# Side-chain requirements of a minibinder against a fatty acid kinase subunit A-like domain

The target is a Chloroflexota protein containing a fatty acid kinase subunit A-like C-terminal domain, and the sequence used may represent a single domain. Its binding site combines a helical stretch, several strands and neighbouring loops. The binder is a helical minibinder of 86 residues.

Target sequence: MLSFNPEAPWQENIQSMTNSLSNVTSIEVAAAVRSTKIGKVEVQKGQYIGILEGELVIADNNPEQALLLTLGLTNINTDSIVSIYYGNHKTPVDAQSVASKLEKEFPDIQIDVIDGGQPHFQYLASIE

Starting binder: MEEEEEEMREAIREFWKNIDKAAKNKNNKEFKFLYDLIEEFDEEVLKELMKSLAKEAKKTNNRSKRIMFIILIKNIRFQLEFLSMS

The predicted pose of the binder on its target:
């Protein structure tokens, strides 16, 4: 969960503005910095969490698997356009393994794999 | 005081200049530079940048730029949450 101060006006305004950019589903994969339980999801420190539209939905020991499992909770299909931005601790091979599995499941799906370089997310992904 | 403000204005100009490069080149070097700047900006600058990026994301017809703006907003939000904890 990335929301630390729900009373901050700028947080609410920015969330509303980005949500109004409709037809883009956002996914974030980050390392868990503490053990916790959110809803039915148990998270251990050092695992990777999948965040779908701001909601923690997945915890897994493997960041590529966390991304795949989170993608699996969306309405992704062969007509989707997927962008995968991998962070500065990942390699092109890591990110391509996710893309290859998606292509197996959804032949001819459009996937952009981008060296995003972000320092705090293993993956940031979008689905249109 | 005036020197620090000018340094911040220059950093903001560099941020926007490198957004254009990152959108064209889609390579780690430009993105890494942007994330490094985000870590250096103070809270006021980060809030204004998020507003500006959101406005640009609504205006653009370029899918790649729109997604990149959304990605940058998420990284700025992370940094703002981090700063609010300290």
């Amino acid at each position: 969960m990335l929301s630390f101060n729900p009373e901050a006006p700028w947080q609410e305004n920015i969330q509303s503005m980005t949500n109004s950019l409709s037809n883009v589903t956002s996914i974030e994969v980050a390392a868990a910095v503490r053990s916790t339980k959110i809803g039915k999801v148990e998270v251990q420190k050092g695992q990777y969490i999948g965040i779908l539209e701001g909601e923690l939905v997945i915890a897994d020991n493997n960041p590529e698997q966390a991304l795949l499992l989170t993608l699996g909770l969306t309405n992704i299909n062969t007509d989707s356009i997927v962008s995968i931005y991998y962070g500065n601790h990942k390699t092109p091979v890591d990110a391509q393994s996710v893309a290859s599995k998606l292509e197996k499941e959804f032949p001819d799906i459009q996937i952009d794999v981008i060296d995003g370089g972000q320092p705090h997310f293993q993956y940031l992904a979008s689905i249109e | 005081m005036e020197e620090e403000e000018e340094e911040m204005r220059e950093a903001i100009r560099e941020f926007w200049k490198n957004i254009d490069k990152a959108a064209k080149n889609k390579n780690n070097k430009e993105f890494k530079f942007l994330y490094d700047l985000i870590e250096e900006f103070d809270e006021e600058v980060l809030k204004e940048l998020m507003k500006s990026l959101a406005k640009e994301a609504k205006k653009t017809n370029n899918r790649s730029k729109r997604i990149m703006f959304i990605i940058l907003i998420k990284n700025i939000r992370f940094q703002l949450e981090f700063l609010s904890m300290s």

All structures and effects described here are computed predictions rather than measurements. Each candidate is made from, and compared with, the best design so far, called the incumbent. Residues belong to the binder unless assigned to the target.

## The strands and their flanking loops

With Lys47Thr+Arg63Glu in place, the binder is predicted to underperform the starting design. Arg63, in helix 4, forms salt bridges with target Asp112 and Glu128 and hydrogen-bonds to target Ser83 and the Ile81 backbone, whereas Lys47 only grazes target Trp10. The candidate cannot be placed reliably on the target. Repulsion between the new glutamate and the acidic pair is plausible, although neither replacement is tested alone.

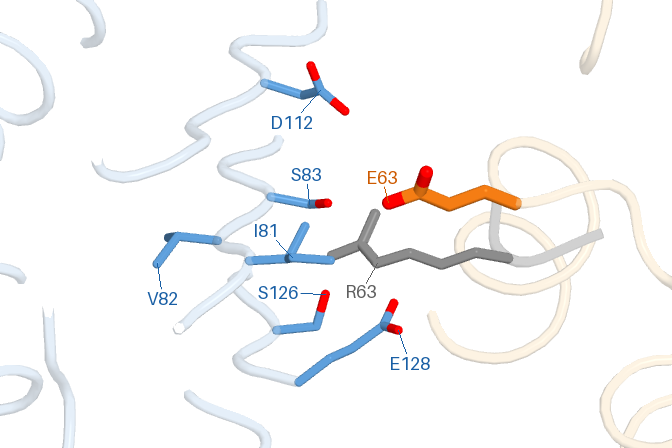
Arg63Glu beside target Ser83, Asp112 and Glu128, with the old side chain gray, the new one orange and target residues blue. Throughout, dashed lines are the polar contacts of just the one model drawn; the text goes by what most predictions agree on, which may be fewer bonds.

Carrying Tyr35Phe+Glu81Asp, the binder is impaired in predicted binding. Tyr35, in helix 2, lies against the target loop from Gly117 to Pro119, while Glu81 has no consistent partner. One replacement removes a hydroxyl and the other shortens an acid, but no dependable complex emerges to show which matters.

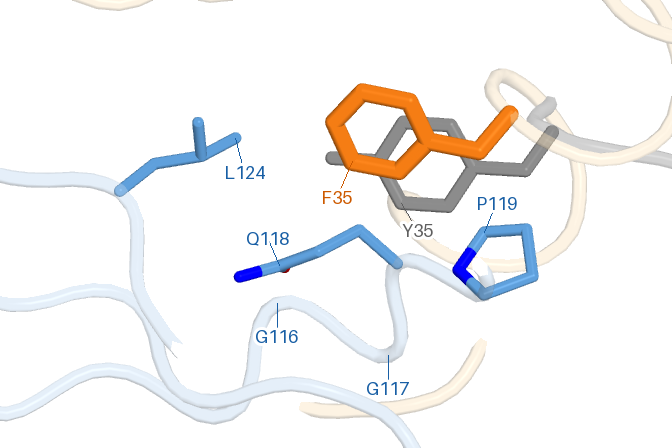
Tyr35Phe with the target loop from Gly116 to Pro119.

What Ile73Tyr+Phe78Gly produces is weaker modelled binding. Both positions lie in helix 4, where Ile73 makes no lasting contact and Phe78 rests on target His120 and Phe121. The binder's placement becomes uncertain. Glycine removes the aromatic ring and tends to destabilise helices, either of which could contribute.

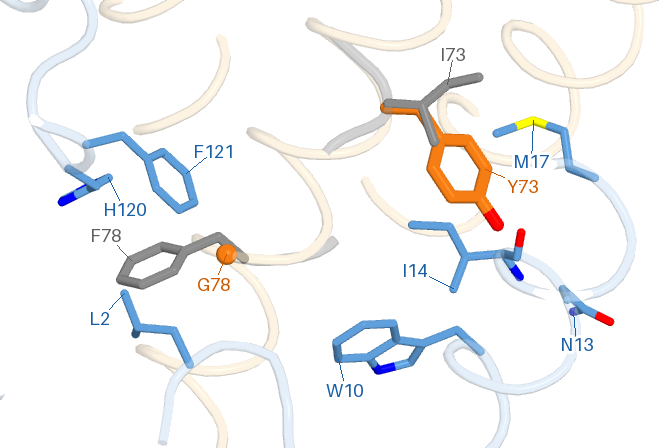
Ile73Tyr+Phe78Gly with target Trp10, Met17, His120 and Phe121.

Predicted affinity following Asn27Glu+Arg77Phe decreases. Loop residue Asn27 brushes target Asp115, and Arg77 in helix 4 has no stable partner at this stage. An acid near that aspartate may be unfavorable, but without a credible bound arrangement the cause remains open.

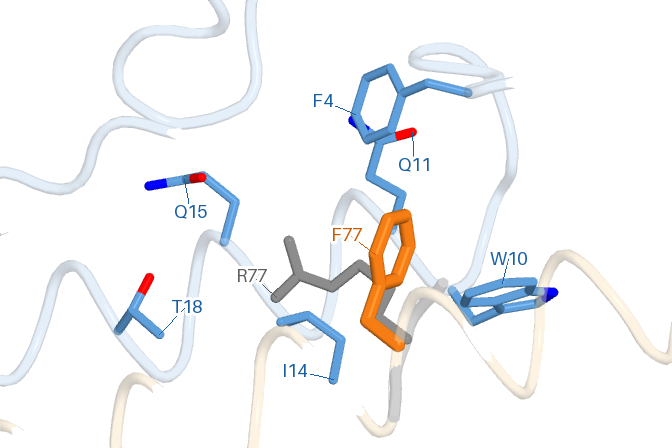
Arg77Phe with target Trp10, Gln11, Ile14 and Gln15.

With Glu81Trp in place, the binder is expected to roughly match the incumbent. Where glutamate had no regular contact, tryptophan reaches from helix 4 to target Leu2, Ser3, Ala8 and Trp10. The extra contact brings no evident advantage, and the replacement is not kept.

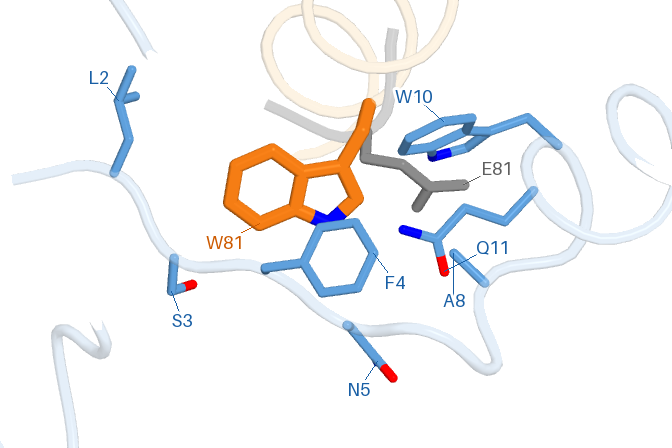
Glu81Trp with target Leu2, Ser3, Ala8 and Trp10.

Carrying Lys26Val, the binder is poorer in computed binding. This loop lysine only just reaches target Ile114, yet with valine no reliable complex is obtained. So slight a contact does not explain the result. The starting design remains the incumbent.

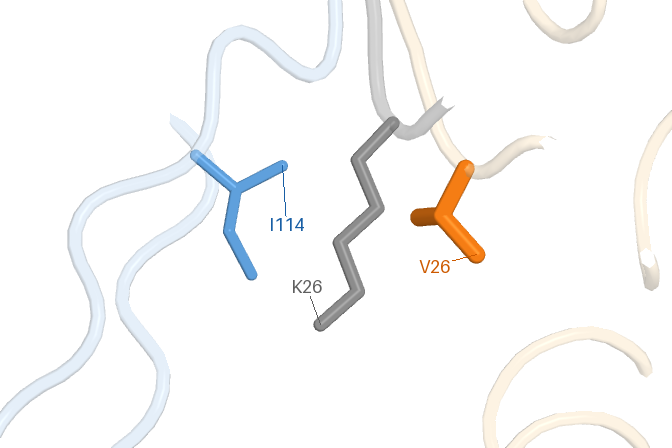
Lys26Val beside target Ile114.

## The target helix and the face around target Tyr85

Glu43Phe+Met68Leu produces tighter predicted binding. In helix 3, an unengaged glutamate gives way to a phenylalanine that lightly touches target Trp10, while position 68 in helix 4 loses a marginal contact with target Tyr85. Elsewhere, Lys26, Ile67 and Arg77 gain packing against target Ile114, Tyr85 and Trp10, respectively. The benefit may reflect a small resettling of the interface and cannot be assigned to either replacement. Both are carried forward.

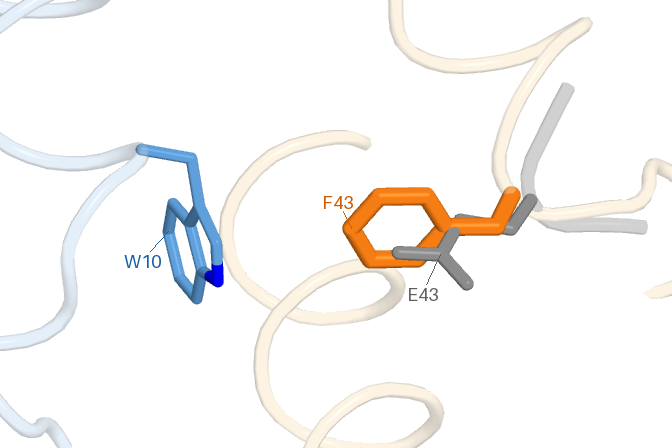
Glu43Phe beside target Trp10.

Modelled affinity following Ile70Asp+Glu81Tyr falls below the incumbent's. Ile70, in helix 4, covers target Leu21 and Val24, and aspartate trades this packing for a hydrogen bond to target Ser26. Glu81 by now contacts target Phe4, Trp10 and the Asn5 backbone, whereas tyrosine makes only glancing contacts. Placing a charge beside a hydrophobic patch is a likely cost, though the two effects are not separated.

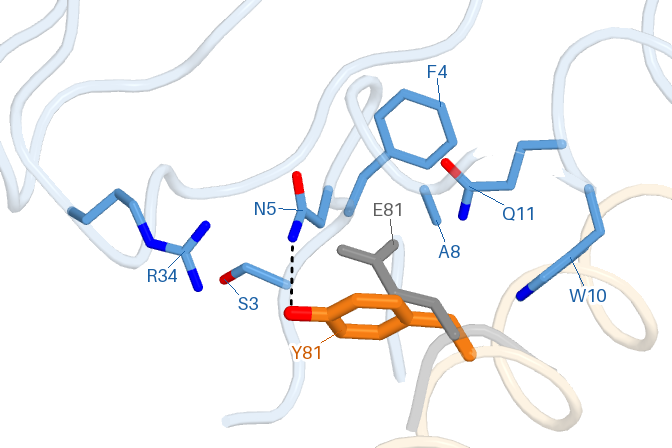
Glu81Tyr with target Phe4, Asn5, Trp10 and Gln11.

With Ile67Ser in place, the binder is predicted to outbind the incumbent by a wide margin. The helix 4 isoleucine sits against target Val24, Tyr85 and Ser126. Serine stays against that tyrosine and hydrogen-bonds to both target Tyr85 and Ser126, suggesting that these hydroxyl-bearing strand residues prefer a small polar partner. Lys26 also gains a salt bridge to target Asp112, and Tyr35 a hydrogen bond to the backbone of target Gly116, although Asn75 and Arg77 lose some packing. This candidate becomes the incumbent.

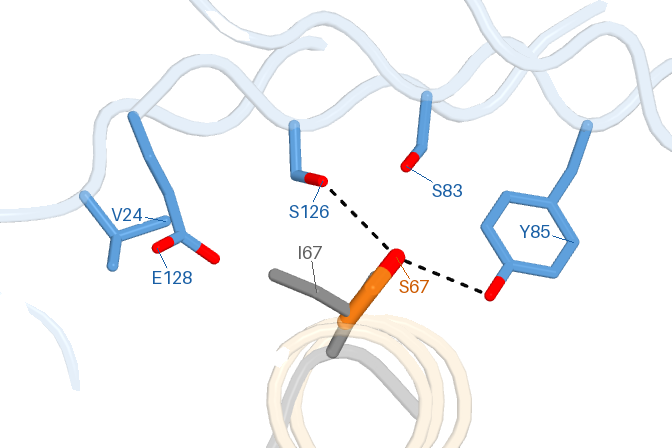
Ile67Ser with target Val24, Tyr85 and Ser126.

Carrying Lys58Ala+Leu80Tyr, the binder is weakened in modelled binding. Shortening Lys58 in helix 3 nearly abolishes its contact with target Leu21. In helix 4, tyrosine keeps leucine's packing against target Trp10, adds a hydrogen bond to it and reaches target Gln11, but Phe43 loses its hold on that tryptophan and Lys51 leaves target Met17. The losses may outweigh the additions.

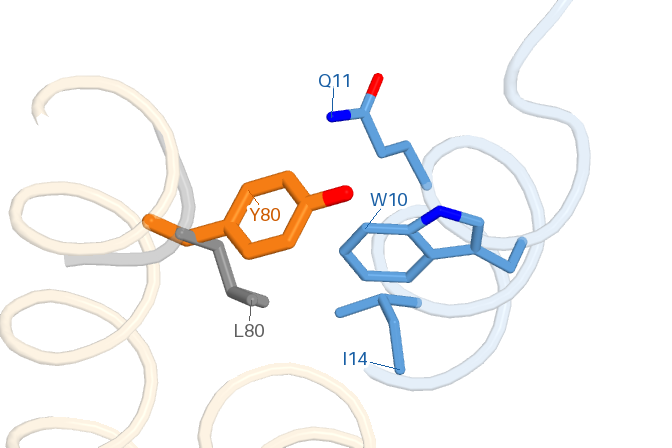
Leu80Tyr with target Trp10, Gln11 and Ile14.

What Met50Ala+Ala54Ile produces is stronger computed binding. These helix 3 positions keep their respective partners, target Ile14 and Met17, while Lys47 settles against target Trp10. Moving bulk one turn along the helix may improve its fit to the target helix. The pair is retained, with the individual contributions unknown.

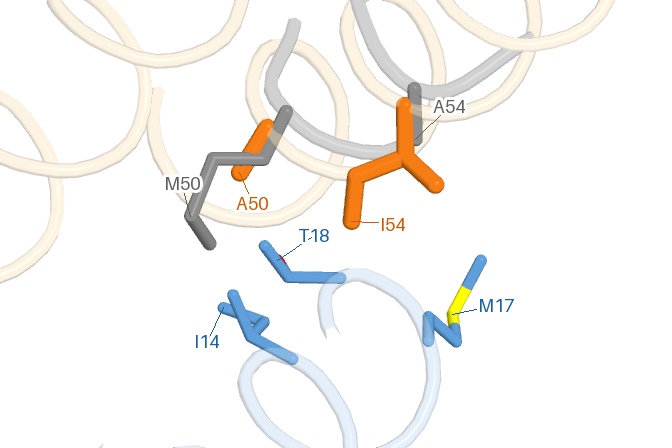
Met50Ala+Ala54Ile with target Ile14, Met17 and Thr18.

## Along binder helices 3 and 4

Expected affinity following Phe78Ala decreases. Phenylalanine spans target Met1, Leu2, His120 and Phe121, whereas alanine reaches only the histidine and phenylalanine. Since alanine suits helices well, lost packing is the likelier explanation, and it may also apply to the earlier glycine.

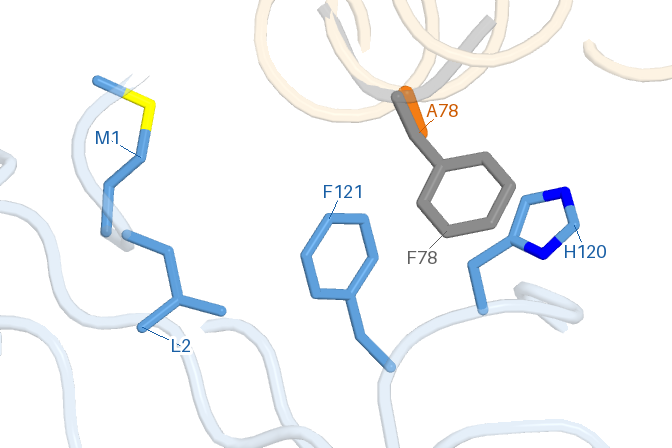
Phe78Ala with target Met1, Leu2, His120 and Phe121.

With Ser67Phe in place, the binder is predicted to fall far short of the incumbent. The ring contacts target Ser83, Tyr85, Ala125 and Ser126 but cannot make serine's hydrogen bonds. Isoleucine and phenylalanine thus both fare much worse than serine, consistent with a need for small size, polarity or both.

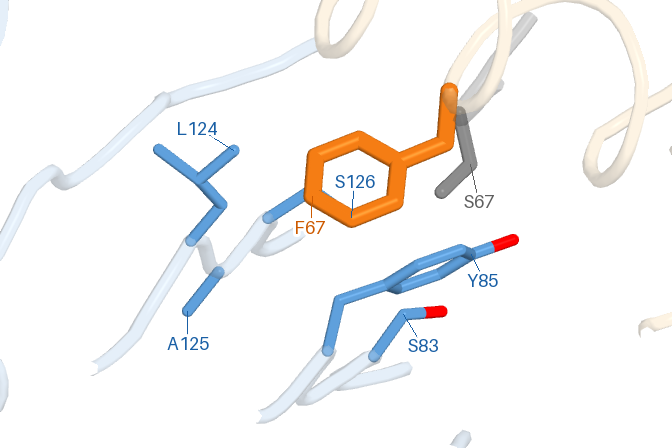
Ser67Phe with target Ser83, Tyr85, Ala125 and Ser126.

Carrying Ile54Leu+Arg77Glu, the binder is essentially unchanged in predicted binding. Leucine keeps the contact with target Met17 and adds target Leu21. Arg77 now hydrogen-bonds to target Gln15 and forms a salt bridge with target Glu28; glutamate instead brings a like charge near that acid and bonds to the backbone of target Met17. Ser67 and Lys74 also lose hydrogen bonding. Gains may offset losses, and the pair is not adopted.

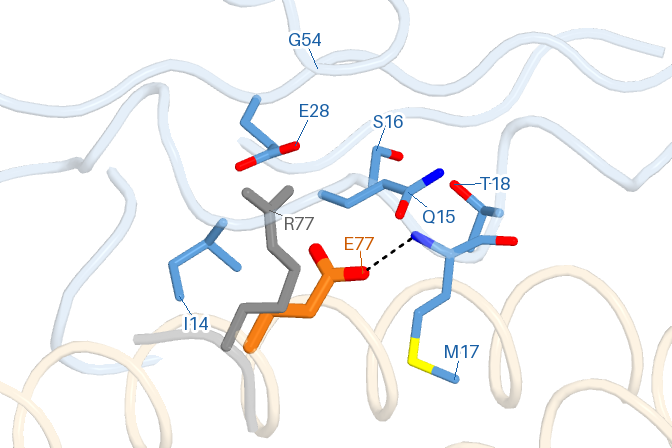
Arg77Glu with target Ile14, Gln15, Met17 and Glu28.

Phe82Glu leaves modelled binding about the same. Neither side chain engages the target consistently from this position late in helix 4, which probably explains the tolerance. The incumbent stands.

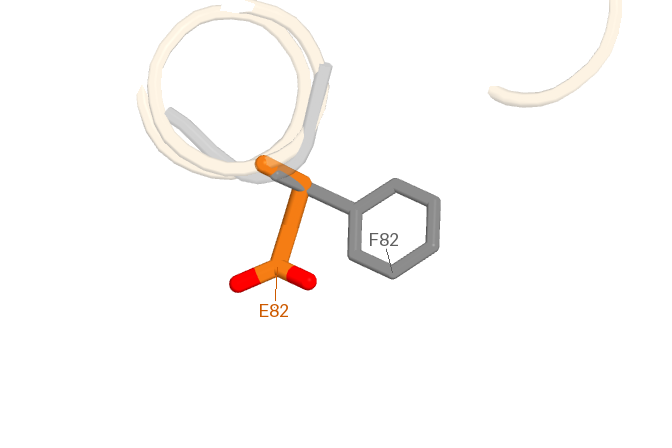
Phe82Glu, with no target residue near enough to be drawn.

Computed affinity following Arg66Lys+Leu68Thr declines. Lysine preserves arginine's packing against target Val24 but not its salt bridge to target Glu128, perhaps because its reach is shorter. Position 68 skims target Tyr85 before and after, while the intervening Ser67 loses its bond to target Ser126. Either replacement could be responsible.

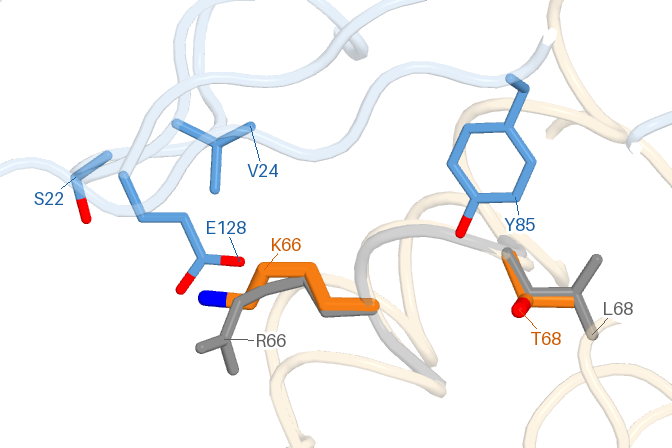
Arg66Lys+Leu68Thr with target Val24, Tyr85 and Glu128.

With Ala57Leu in place, the binder is predicted to underperform the incumbent severely. Either side chain meets target Leu21 from helix 3, but with leucine, Ile70 loses that same partner, Arg66 leaves target Val24, and Lys58 no longer hydrogen-bonds to target Ser20. Although Ser67 gains a bond to target Ser83, the added bulk seems to wedge a close-fitting region apart.

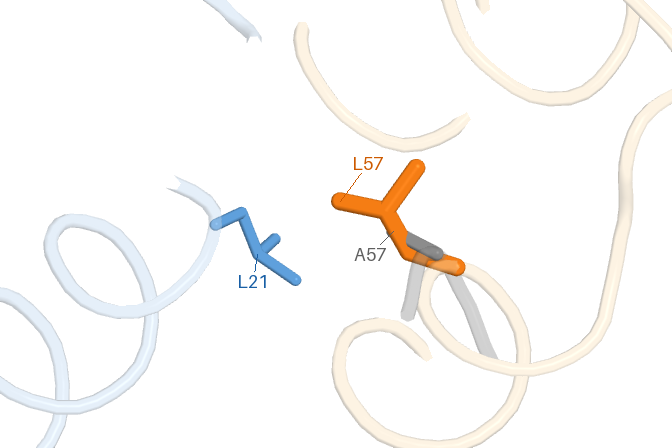
Ala57Leu beside target Leu21.

## The interface as a whole

The best design carries Glu43Phe+Met50Ala+Ala54Ile+Ile67Ser+Met68Leu. Its predicted binding is far better than that of the starting design, and its interface is modelled with confidence.

Final binder: MEEEEEEMREAIREFWKNIDKAAKNKNNKEFKFLYDLIEEFDFEVLKELAKSLIKEAKKTNNRSKRSLFIILIKNIRFQLEFLSMS

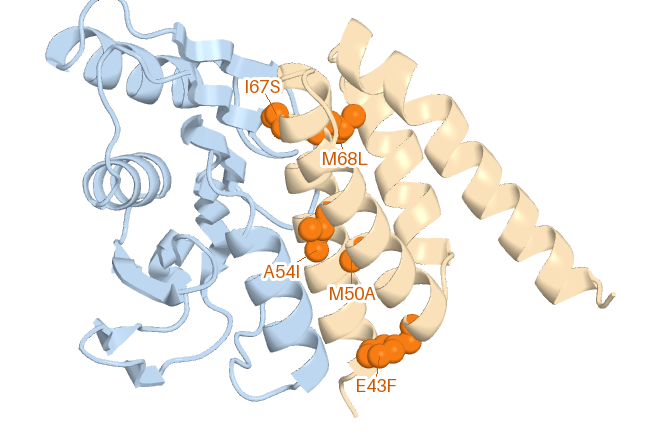
The final complex, with the target pale blue, the binder pale orange and side chains that differ from the start as orange spheres.

The predictions most clearly favor a small hydrogen-bonding residue at position 67 facing target Tyr85 and Ser126, a small residue at 57 against target Leu21, and a large aromatic at 78 between the target's N-terminus and its His120 loop. Paired replacements give less direct support to arginines at 63 and 66 near the target's acidic strand residues, a hydrophobic residue at 70, and Tyr35 on the target loop. The same holds for Phe43, Ala50 and Ile54 along the target helix. Lysine is preferred to valine at 26, while 82 tolerates an acid.

The predictions argue against bulk at 57 or 67, truncation at 78 and, more tentatively, acids at 63 or 70. They favor side chains matched to the local space and polarity over those that merely touch more of the target.